The target was the flagellar motor switch protein FliN from Vibrio.

Target sequence: MMSDVASVQHAMRDVVYEEIKDETHKSAPVWKTSVIEDVEVDVEIKVGTVTVKIDELFSWKKGSVIQLNNYINSPVDIVLNKKTIGKGLLVACGDYYGVEIIDILE

Starting nanobody (VHH), numbered sequentially rather than by an antibody scheme: EVQLVESGGGLVQAGGSLRLFCAASGFTVSSNYMAWLRQAPGKRREWVALITNRGIPAYADSVKDRFTISRDNAKNTVSLQMNSLKPEDTAIYFCARKGNGPYDLWGQGTQVTVSS

Here is the predicted structure of the unmutated complex.
């Protein structure tokens, strides 16, 4: 079967939020999980864009190569809800694309 | 009258150091992402370094640990300290402002030549 594991270090830090106990410290501890910990959002990585005239767009076909407005290995945008929230570097993360964060807002 | 003007280029021996400067006018470097790119003769222009509006630097792998980008908010300048220079660092170096996609402002470039 599969076999060799290329060593992939997953340096992802687990974020552990505090547990909040209610004021009664008797025999029944109360767990409170921050409700925002479970909210899922979709983040997109924008490598670049291109602006073209519409007649050029109609000439695109299988095998066409379209130059984007970003330079190779230059920082990419981290986007949430169509808003750029940061910049990063596109990297390899094991068998996957990854993004090394340079700076992230909010 | 928004512009970028580079300076500090020149000829230097391999292993040497050089510091480039980029003076901005018409806008504030500390409110923008600022970058250095370079282009050697016959080669593609490539990204070298970037400093975010918060002052966080990032570098291309080929220059990491040898180059340092920094800014002086009082003088409204960005600089690139280049150490341990190699002949392959020979290029025209451009200062640029990065938008949320393209670089939207460029300097004229300054030549850096590293002799063997």
């Amino acid at each position: 079967m599969m076999s060799d594991v290329a060593s992939v270090q997953h340096a992802m830090r687990d974020v552990v939020y505090e547990e909040i106990k209610d004021e009664t410290h008797k025999s029944a501890p109360v767990w409170k999980t921050s409700v925002i910990e479970d909210v899922e959002v979709d983040v997109e990585i924008k490598v670049g864009t291109v602006t073209v005239k519409i007649d050029e767009l109609f000439s695109w076909k299988k095998g066409s190569v379209i130059q984007l407005n970003n330079y190779i290995n230059s920082p990419v945008d981290i986007v949430l809800n169509k808003k750029t929230i940061g910049k990063g570097l596109l990297v390899a993360c094991g068998d996957y694309y990854g993004v090394e964060i340079i700076d992230i807002l909010e | 009258e928004v512009q970028l003007v580079e300076s500090g280029g020149g000829l230097v021996q391999a292993g040497g150091s050089l510091r480039l400067f980029c003076a901005a006018s018409g806008f504030t470097v500390s409110s923008n992402y600022m970058a250095w790119l370079r282009q050697a003769p016959g080669k593609r222009r490539e990204w070298v370094a970037l400093i975010t509006n918060r002052g966080i630097p990032a570098y291309a792998d080929s220059v990491k640990d040898r180059f340092t980008i920094s800014r002086d908010n009082a003088k409204n300048t960005v600089s690139l300290q280049m150490n341990s220079l190699k002949p392959e660092d020979t290029a025209i170096y451009f200062c640029a402002r990065k938008g949320n996609g393209p670089y939207d402002l460029w300097g004229q470039g300054t030549q850096v030549t590293v002799s063997s």

All structures and binding changes described here were computed, not measured.

## Round 1: T52I/A58I

In the nanobody's CDR2, T52 hydrogen-bonded to and packed against FliN D103, while A58 rested on FliN I102. Against the starting design, T52I/A58I was predicted to lose heavily on binding, and it was dropped.

The variant could not be placed reliably on the target. Isoleucine removed the hydroxyl at 52 and added branched bulk at 58, and either change could have been responsible.

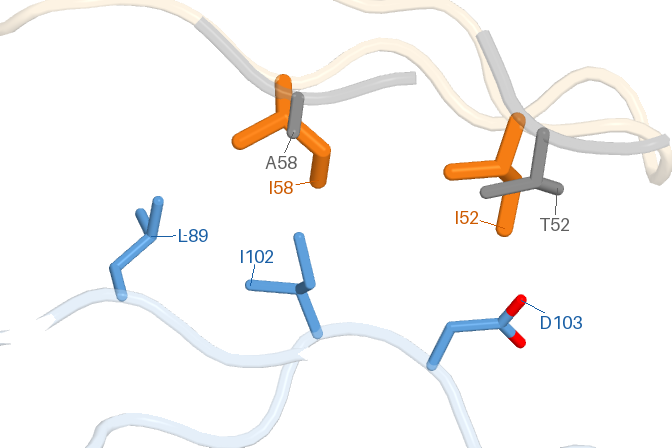
T52I/A58I near FliN L89, I102 and D103, with old side chains in gray, new ones in orange and target residues in blue. Here and below, any dashes link polar atoms that lie close in one sampled model; the discussion ignores those that don't recur across predictions.

## Round 2: R54L

R54, also in CDR2, formed a salt bridge with FliN D103. Owing to R54L, the modelled complex weakened sharply, leaving the starting design as the incumbent.

No dependable binding geometry emerged. Leucine cannot pair with a carboxylate, so this single substitution suggested that the salt bridge helped anchor the loop.

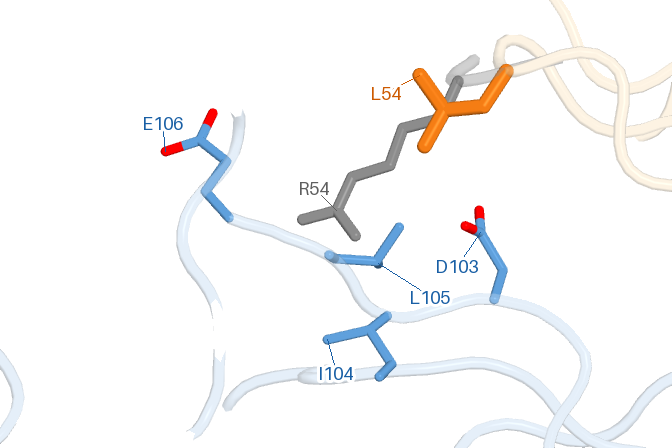
R54L beside FliN D103, I104, L105 and E106.

## Round 3: N53K

N53 in CDR2 only grazed FliN D103. In the N53K variant, predicted recognition of the target was better, and it became the incumbent.

The lysine itself just brushed FliN E106, but Y33 in CDR1 gained a hydrogen bond and packing with that glutamate. Extra positive charge probably suited the acidic end of the target chain, even without a salt bridge from K53.

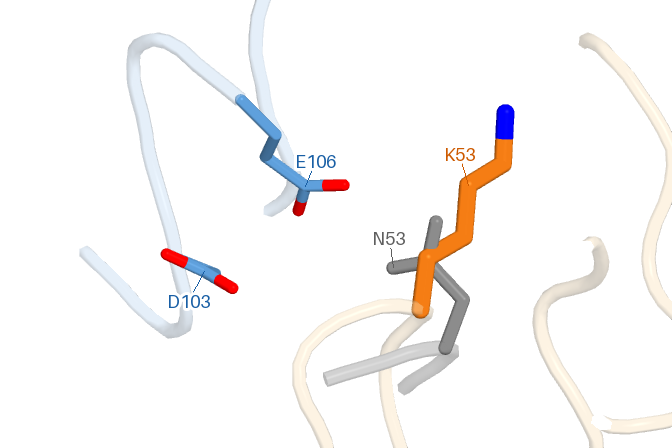
N53K with FliN D103 and E106.

## Round 4: I56V/P102V

I56 in CDR2 lay against FliN D103, and P102 in CDR3 against FliN N69. The I56V/P102V variant showed poorer computed binding and was not kept.

V56 packed against FliN I102 instead, while V102 still met N69. Binder K98 gained hydrogen bonds to FliN S74 and the P75 backbone, but binder G99 lost its backbone hydrogen bond to FliN K87. These mixed changes did not clearly explain the loss.

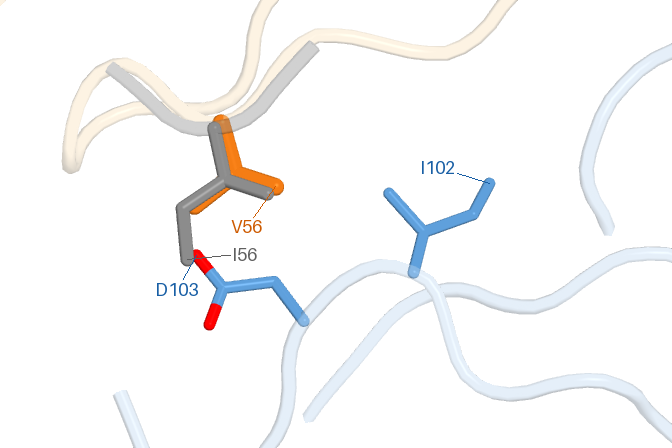
I56V with FliN I102 and D103.

## Round 5: L50Y/P102Q

L50 in CDR2 touched FliN P75, and P102 in CDR3 touched FliN N69. Compared with the incumbent, L50Y/P102Q was predicted to be much weaker and was discarded.

There was no trustworthy pose to inspect. A larger ring at 50 may have crowded the interface, or glutamine may have altered the shape of CDR3, but their effects could not be separated.

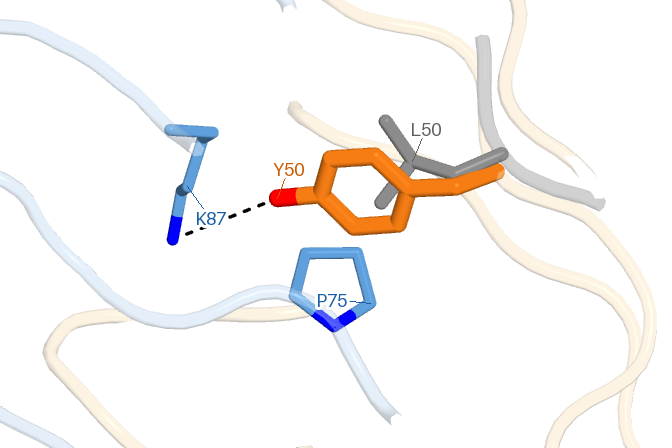
L50Y near FliN P75 and K87.

## Round 6: K98H/P102G

In CDR3, K98 hydrogen-bonded to FliN N70 but sat near the like charge of FliN K87, while P102 packed against FliN N69. Against the incumbent, K98H/P102G won on predicted binding by a wide margin, and both substitutions were carried forward with N53K.

H98 kept the bond to N70, hydrogen-bonded to K87 and the FliN P75 backbone, and packed against K87. G102 made only glancing contact with N69 and N70. Nearby, binder N100 gained a hydrogen bond to FliN K46 and another, through its backbone, to T49. Binder L50 also reached FliN I102.

A mostly neutral histidine plausibly relieved the repulsion between the lysines, and glycine may have let the loop settle more closely. Neither substitution was tested alone, so the credit belonged to the pair.

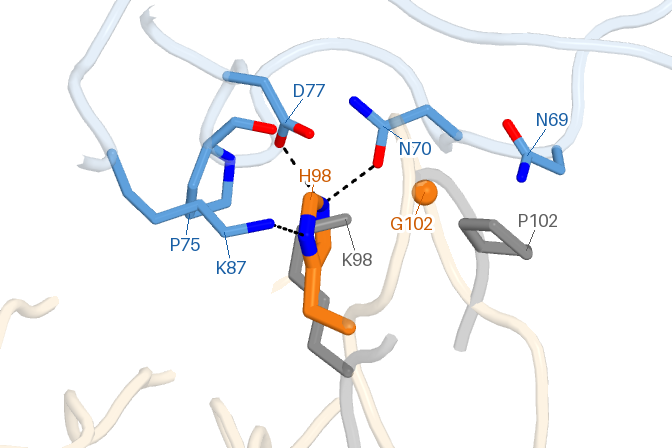
K98H/P102G among FliN N69, N70, P75, D77 and K87.

## Round 7: I56L/Y103W

Binder I56 packed against FliN D103. Y103 in CDR3 lay across FliN N70, Y71 and S74, hydrogen-bonded to S74, and shared a main-chain hydrogen bond with N69. With I56L/Y103W, the predicted complex weakened greatly, so the incumbent stayed.

L56 made no lasting contact with the target. W103 kept both hydrogen bonds but traded N70 for FliN P75, and framework residues L37 and W47 lost their packing with Y71 and S74, respectively. The bulkier indole may have pushed the framework away, although disengagement at 56 could also have mattered.

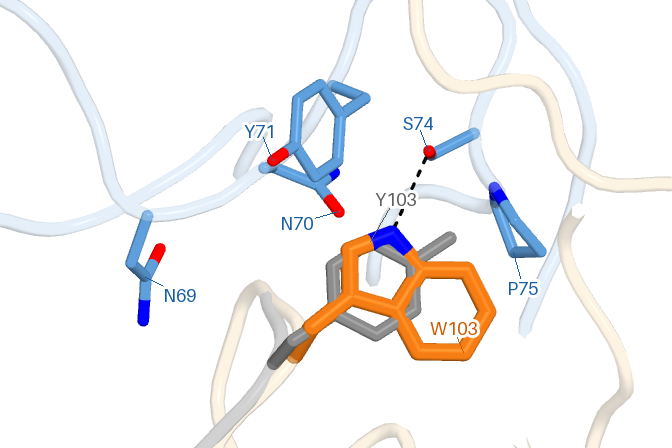
Y103W against FliN N69, N70, Y71, S74 and P75.

## Round 8: A58R

The methyl group of binder A58 sat against FliN I102. In the A58R variant, modelled recognition of the target was poorer, and alanine was retained.

Arginine still packed against I102 and added a hydrogen bond to its backbone. However, binder L50 lost I102, and binder T52 and R54 lost hydrogen bonds to FliN D103 and the I104 backbone, respectively. Fitting in the long side chain apparently cost the rest of CDR2 more than it returned.

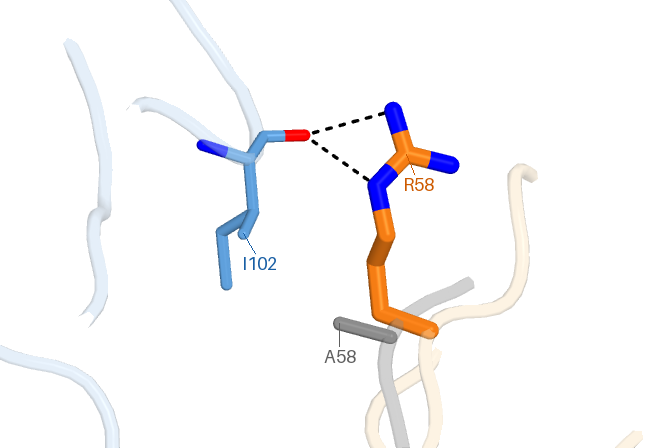
A58R beside FliN I102.

## Round 9: A58F/H98I

Binder A58 contacted FliN I102, while binder H98 hydrogen-bonded to FliN N70, K87 and the P75 backbone. The A58F/H98I variant showed far poorer predicted binding and was set aside.

Its position on the target was too uncertain to assign contacts. An isoleucine side chain cannot make histidine's hydrogen bonds, and phenylalanine may have been too large at 58, so either could have contributed.

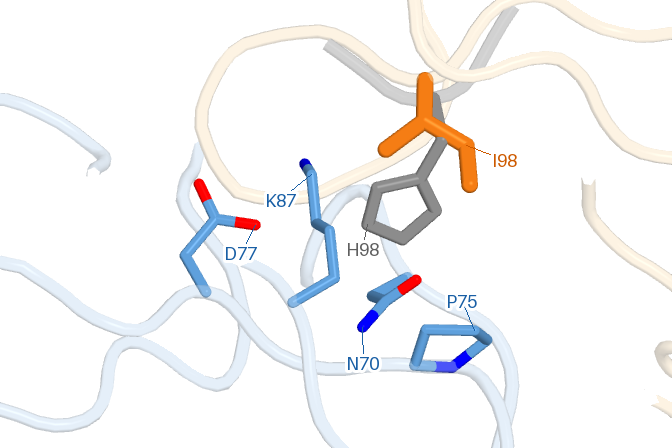
H98I overlaid on the earlier design's pose, with FliN N70, P75, D77 and K87.

## Round 10: H98R/N100S

In CDR3, H98 linked FliN N70, P75 and K87. N100 hydrogen-bonded to FliN K46 and, through its backbone, to T49 and N69. Relative to the incumbent, H98R/N100S was computed to be weaker and was not adopted.

R98 kept the bond to the P75 backbone and formed a salt bridge with FliN D77, but lost the bonds to N70 and K87 and put positive charge back beside K87. S100 held only the bond to K46. The salt bridge probably could not offset the repulsion and the thinner hydrogen-bond network.

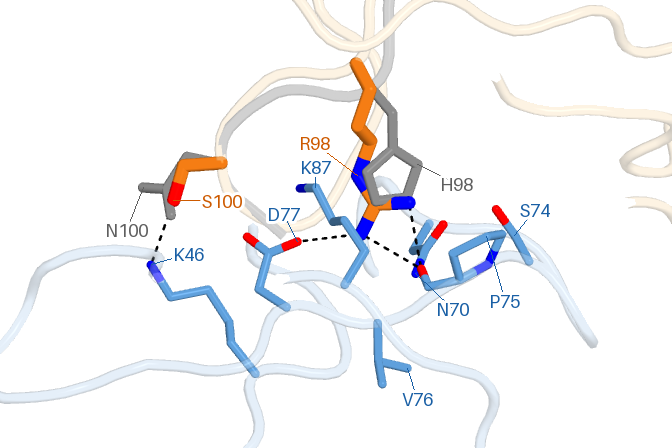
H98R/N100S with FliN K46, N70, P75, D77 and K87.

## Round 11: G102A/Y103L

Binder G102 skimmed FliN N69 and N70, while its neighbour Y103 covered FliN N70, Y71 and S74. Against the incumbent, G102A/Y103L was expected to lose badly on binding, and it went no further.

A102 packed against N69. L103 kept the main-chain bond to N69 and the contact with Y71, but no longer engaged N70 or S74. Losing the ring and its hydroxyl was a likely cause, though alanine may also have restricted the loop.

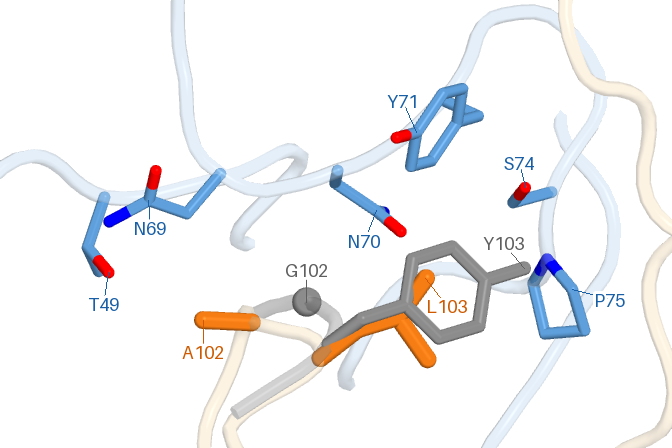
G102A/Y103L near FliN T49, N69, N70, Y71, S74 and P75.

## Round 12: Y103S

Binder Y103 packed along the FliN loop at N70, Y71 and S74, with hydrogen bonds to S74 and the N69 backbone. Owing to Y103S, the modelled complex weakened severely, and tyrosine stayed.

Serine preserved only the main-chain bond. Binder H98 also lost its bond to the FliN P75 backbone and its packing against K87, although framework R45 gained a hydrogen bond to FliN Y71. The tyrosine ring thus seemed both to cover target surface and to support other CDR3 contacts.

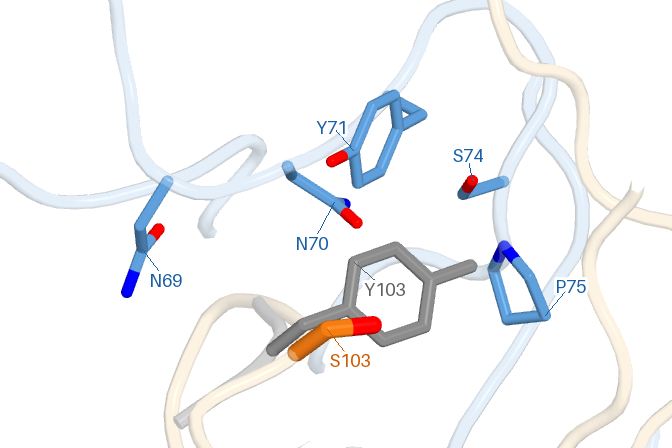
Y103S with FliN N69, N70, Y71, S74 and P75.

## Round 13: H98Y

Binder H98 leaned on FliN K87 and hydrogen-bonded to it, to N70 and to the P75 backbone. In the H98Y variant, predicted recognition was poorer, so histidine was kept.

Tyrosine packed against all three residues but lacked the hydrogen bond to K87. Binder G99 and G101 also lost their backbone bonds to FliN K87 and N70, respectively. The larger ring probably displaced the adjoining stretch of CDR3.

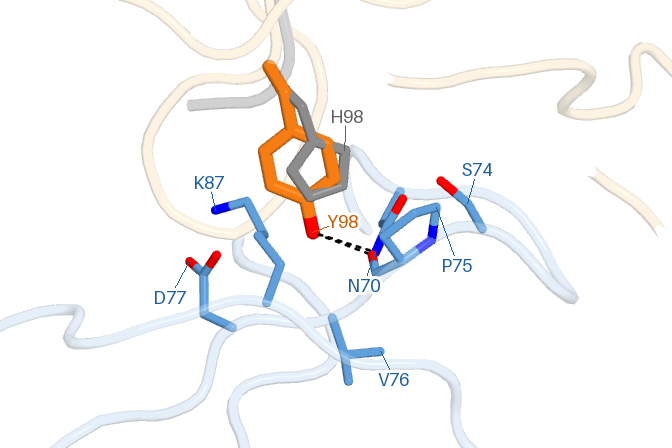
H98Y among FliN N70, S74, P75, V76, D77 and K87.

## Round 14: T52E/K53R

In CDR2, T52 hydrogen-bonded to FliN D103, and the backbone of K53 now bonded to FliN E106. The T52E/K53R variant showed much poorer modelled binding and was rejected.

E52 still packed against D103, but a close approach of two negative charges replaced the hydrogen bond. R53 scarcely reached E106, and binder R54 lost its bond to the FliN I104 backbone. Repulsion at 52 was the simplest reading, although the substitutions were not tested separately.

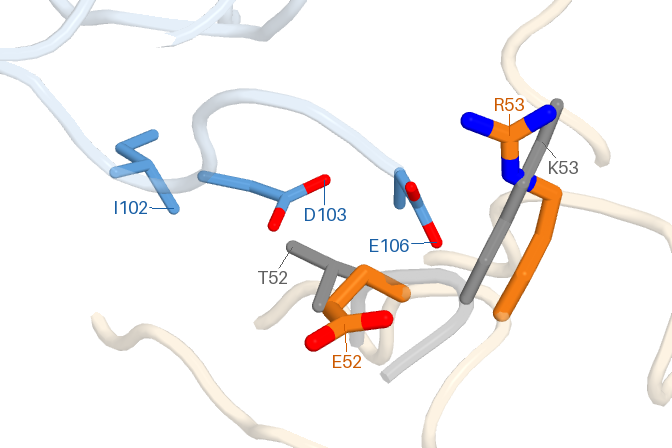
T52E/K53R near FliN I102, D103 and E106.

## Round 15: L50Y/Y103W

Binder L50 spanned FliN P75 and I102, and binder Y103 lay on FliN N70, Y71 and S74. Compared with the incumbent, L50Y/Y103W was predicted to be weaker, and neither substitution was kept.

Y50 retained both contacts and added FliN K87. W103 gained another backbone hydrogen bond to FliN N69 but left N70. As in round 7, framework L37 and W47 lost their packing with Y71 and S74, which again suggested that the indole fitted awkwardly.

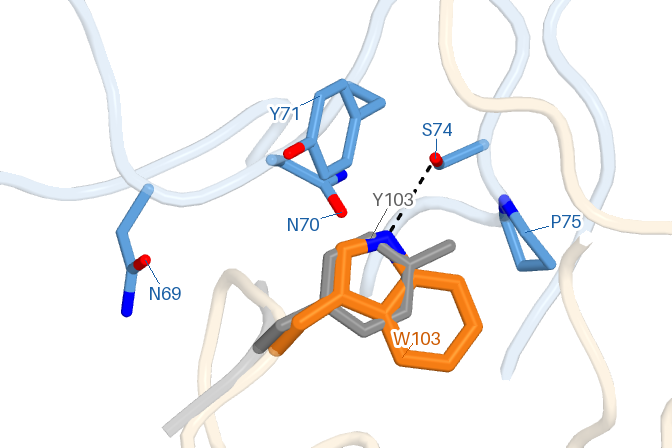
Y103W beside FliN N69, N70, Y71, S74 and P75.

## Round 16: Y103Q

The side chain of binder Y103 supplied a hydrogen bond to FliN S74 and packing across N70, Y71 and S74. Against the incumbent, Y103Q lost on predicted binding and was dropped.

Glutamine kept the main-chain bond to FliN N69 and hydrogen-bonded to N70, but gave up the packing and the bond to S74. Its new polar contact may explain why the penalty was milder than with serine.

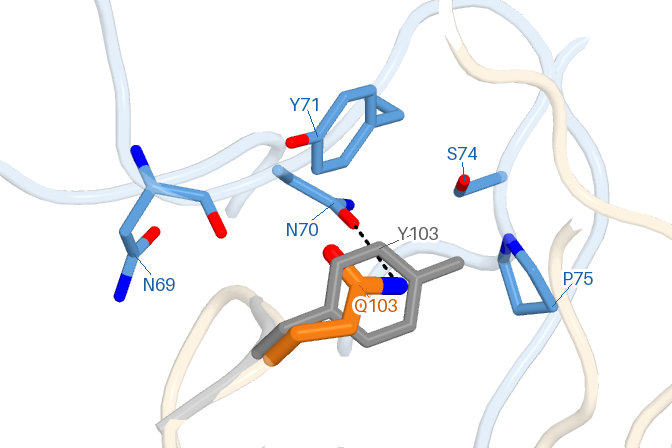
Y103Q with FliN N69, N70, Y71, S74 and P75.

## The resulting design

The best design overall was N53K/K98H/P102G. It was predicted to bind far better than the starting nanobody, with moderate confidence in the modelled interface.

Final sequence: EVQLVESGGGLVQAGGSLRLFCAASGFTVSSNYMAWLRQAPGKRREWVALITKRGIPAYADSVKDRFTISRDNAKNTVSLQMNSLKPEDTAIYFCARHGNGGYDLWGQGTQVTVSS

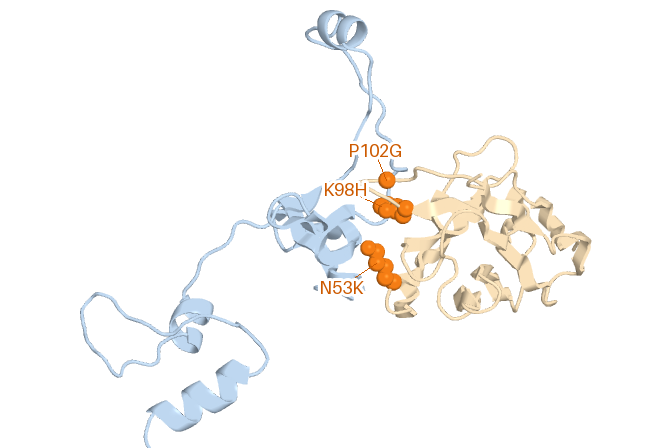
The whole final complex, with FliN in pale blue, the nanobody in pale orange and the N53K/K98H/P102G side chains as orange spheres.

Opposite FliN's acidic D103 and E106, the predictions favored a polar, positively charged CDR2, with threonine at 52 for a hydrogen bond, lysine at 53 and arginine at 54 for the salt bridge. Around these they preferred aliphatic L50 and I56 and a small residue at 58, with Y33 of CDR1 resting on FliN K87 and E106.

Along the FliN loop from N69 to P75, they favored tyrosine at binder position 103 over every replacement tried, supported by framework L37, R45 and W106 on FliN Y71 and by W47 on FliN S74, P75 and L89. Elsewhere in CDR3, they favored a compact, mostly neutral hydrogen-bonding histidine at 98 together with glycine at 102, leaving G99, N100 and G101 able to bond through their backbones.

The changes to avoid, on these predictions, were like charges facing FliN D103 or K87, loss of the binder's R54, added bulk at binder positions 58 or 98, and either shrinking or enlarging its Y103. New contacts tended not to pay when they came at the expense of neighbouring ones.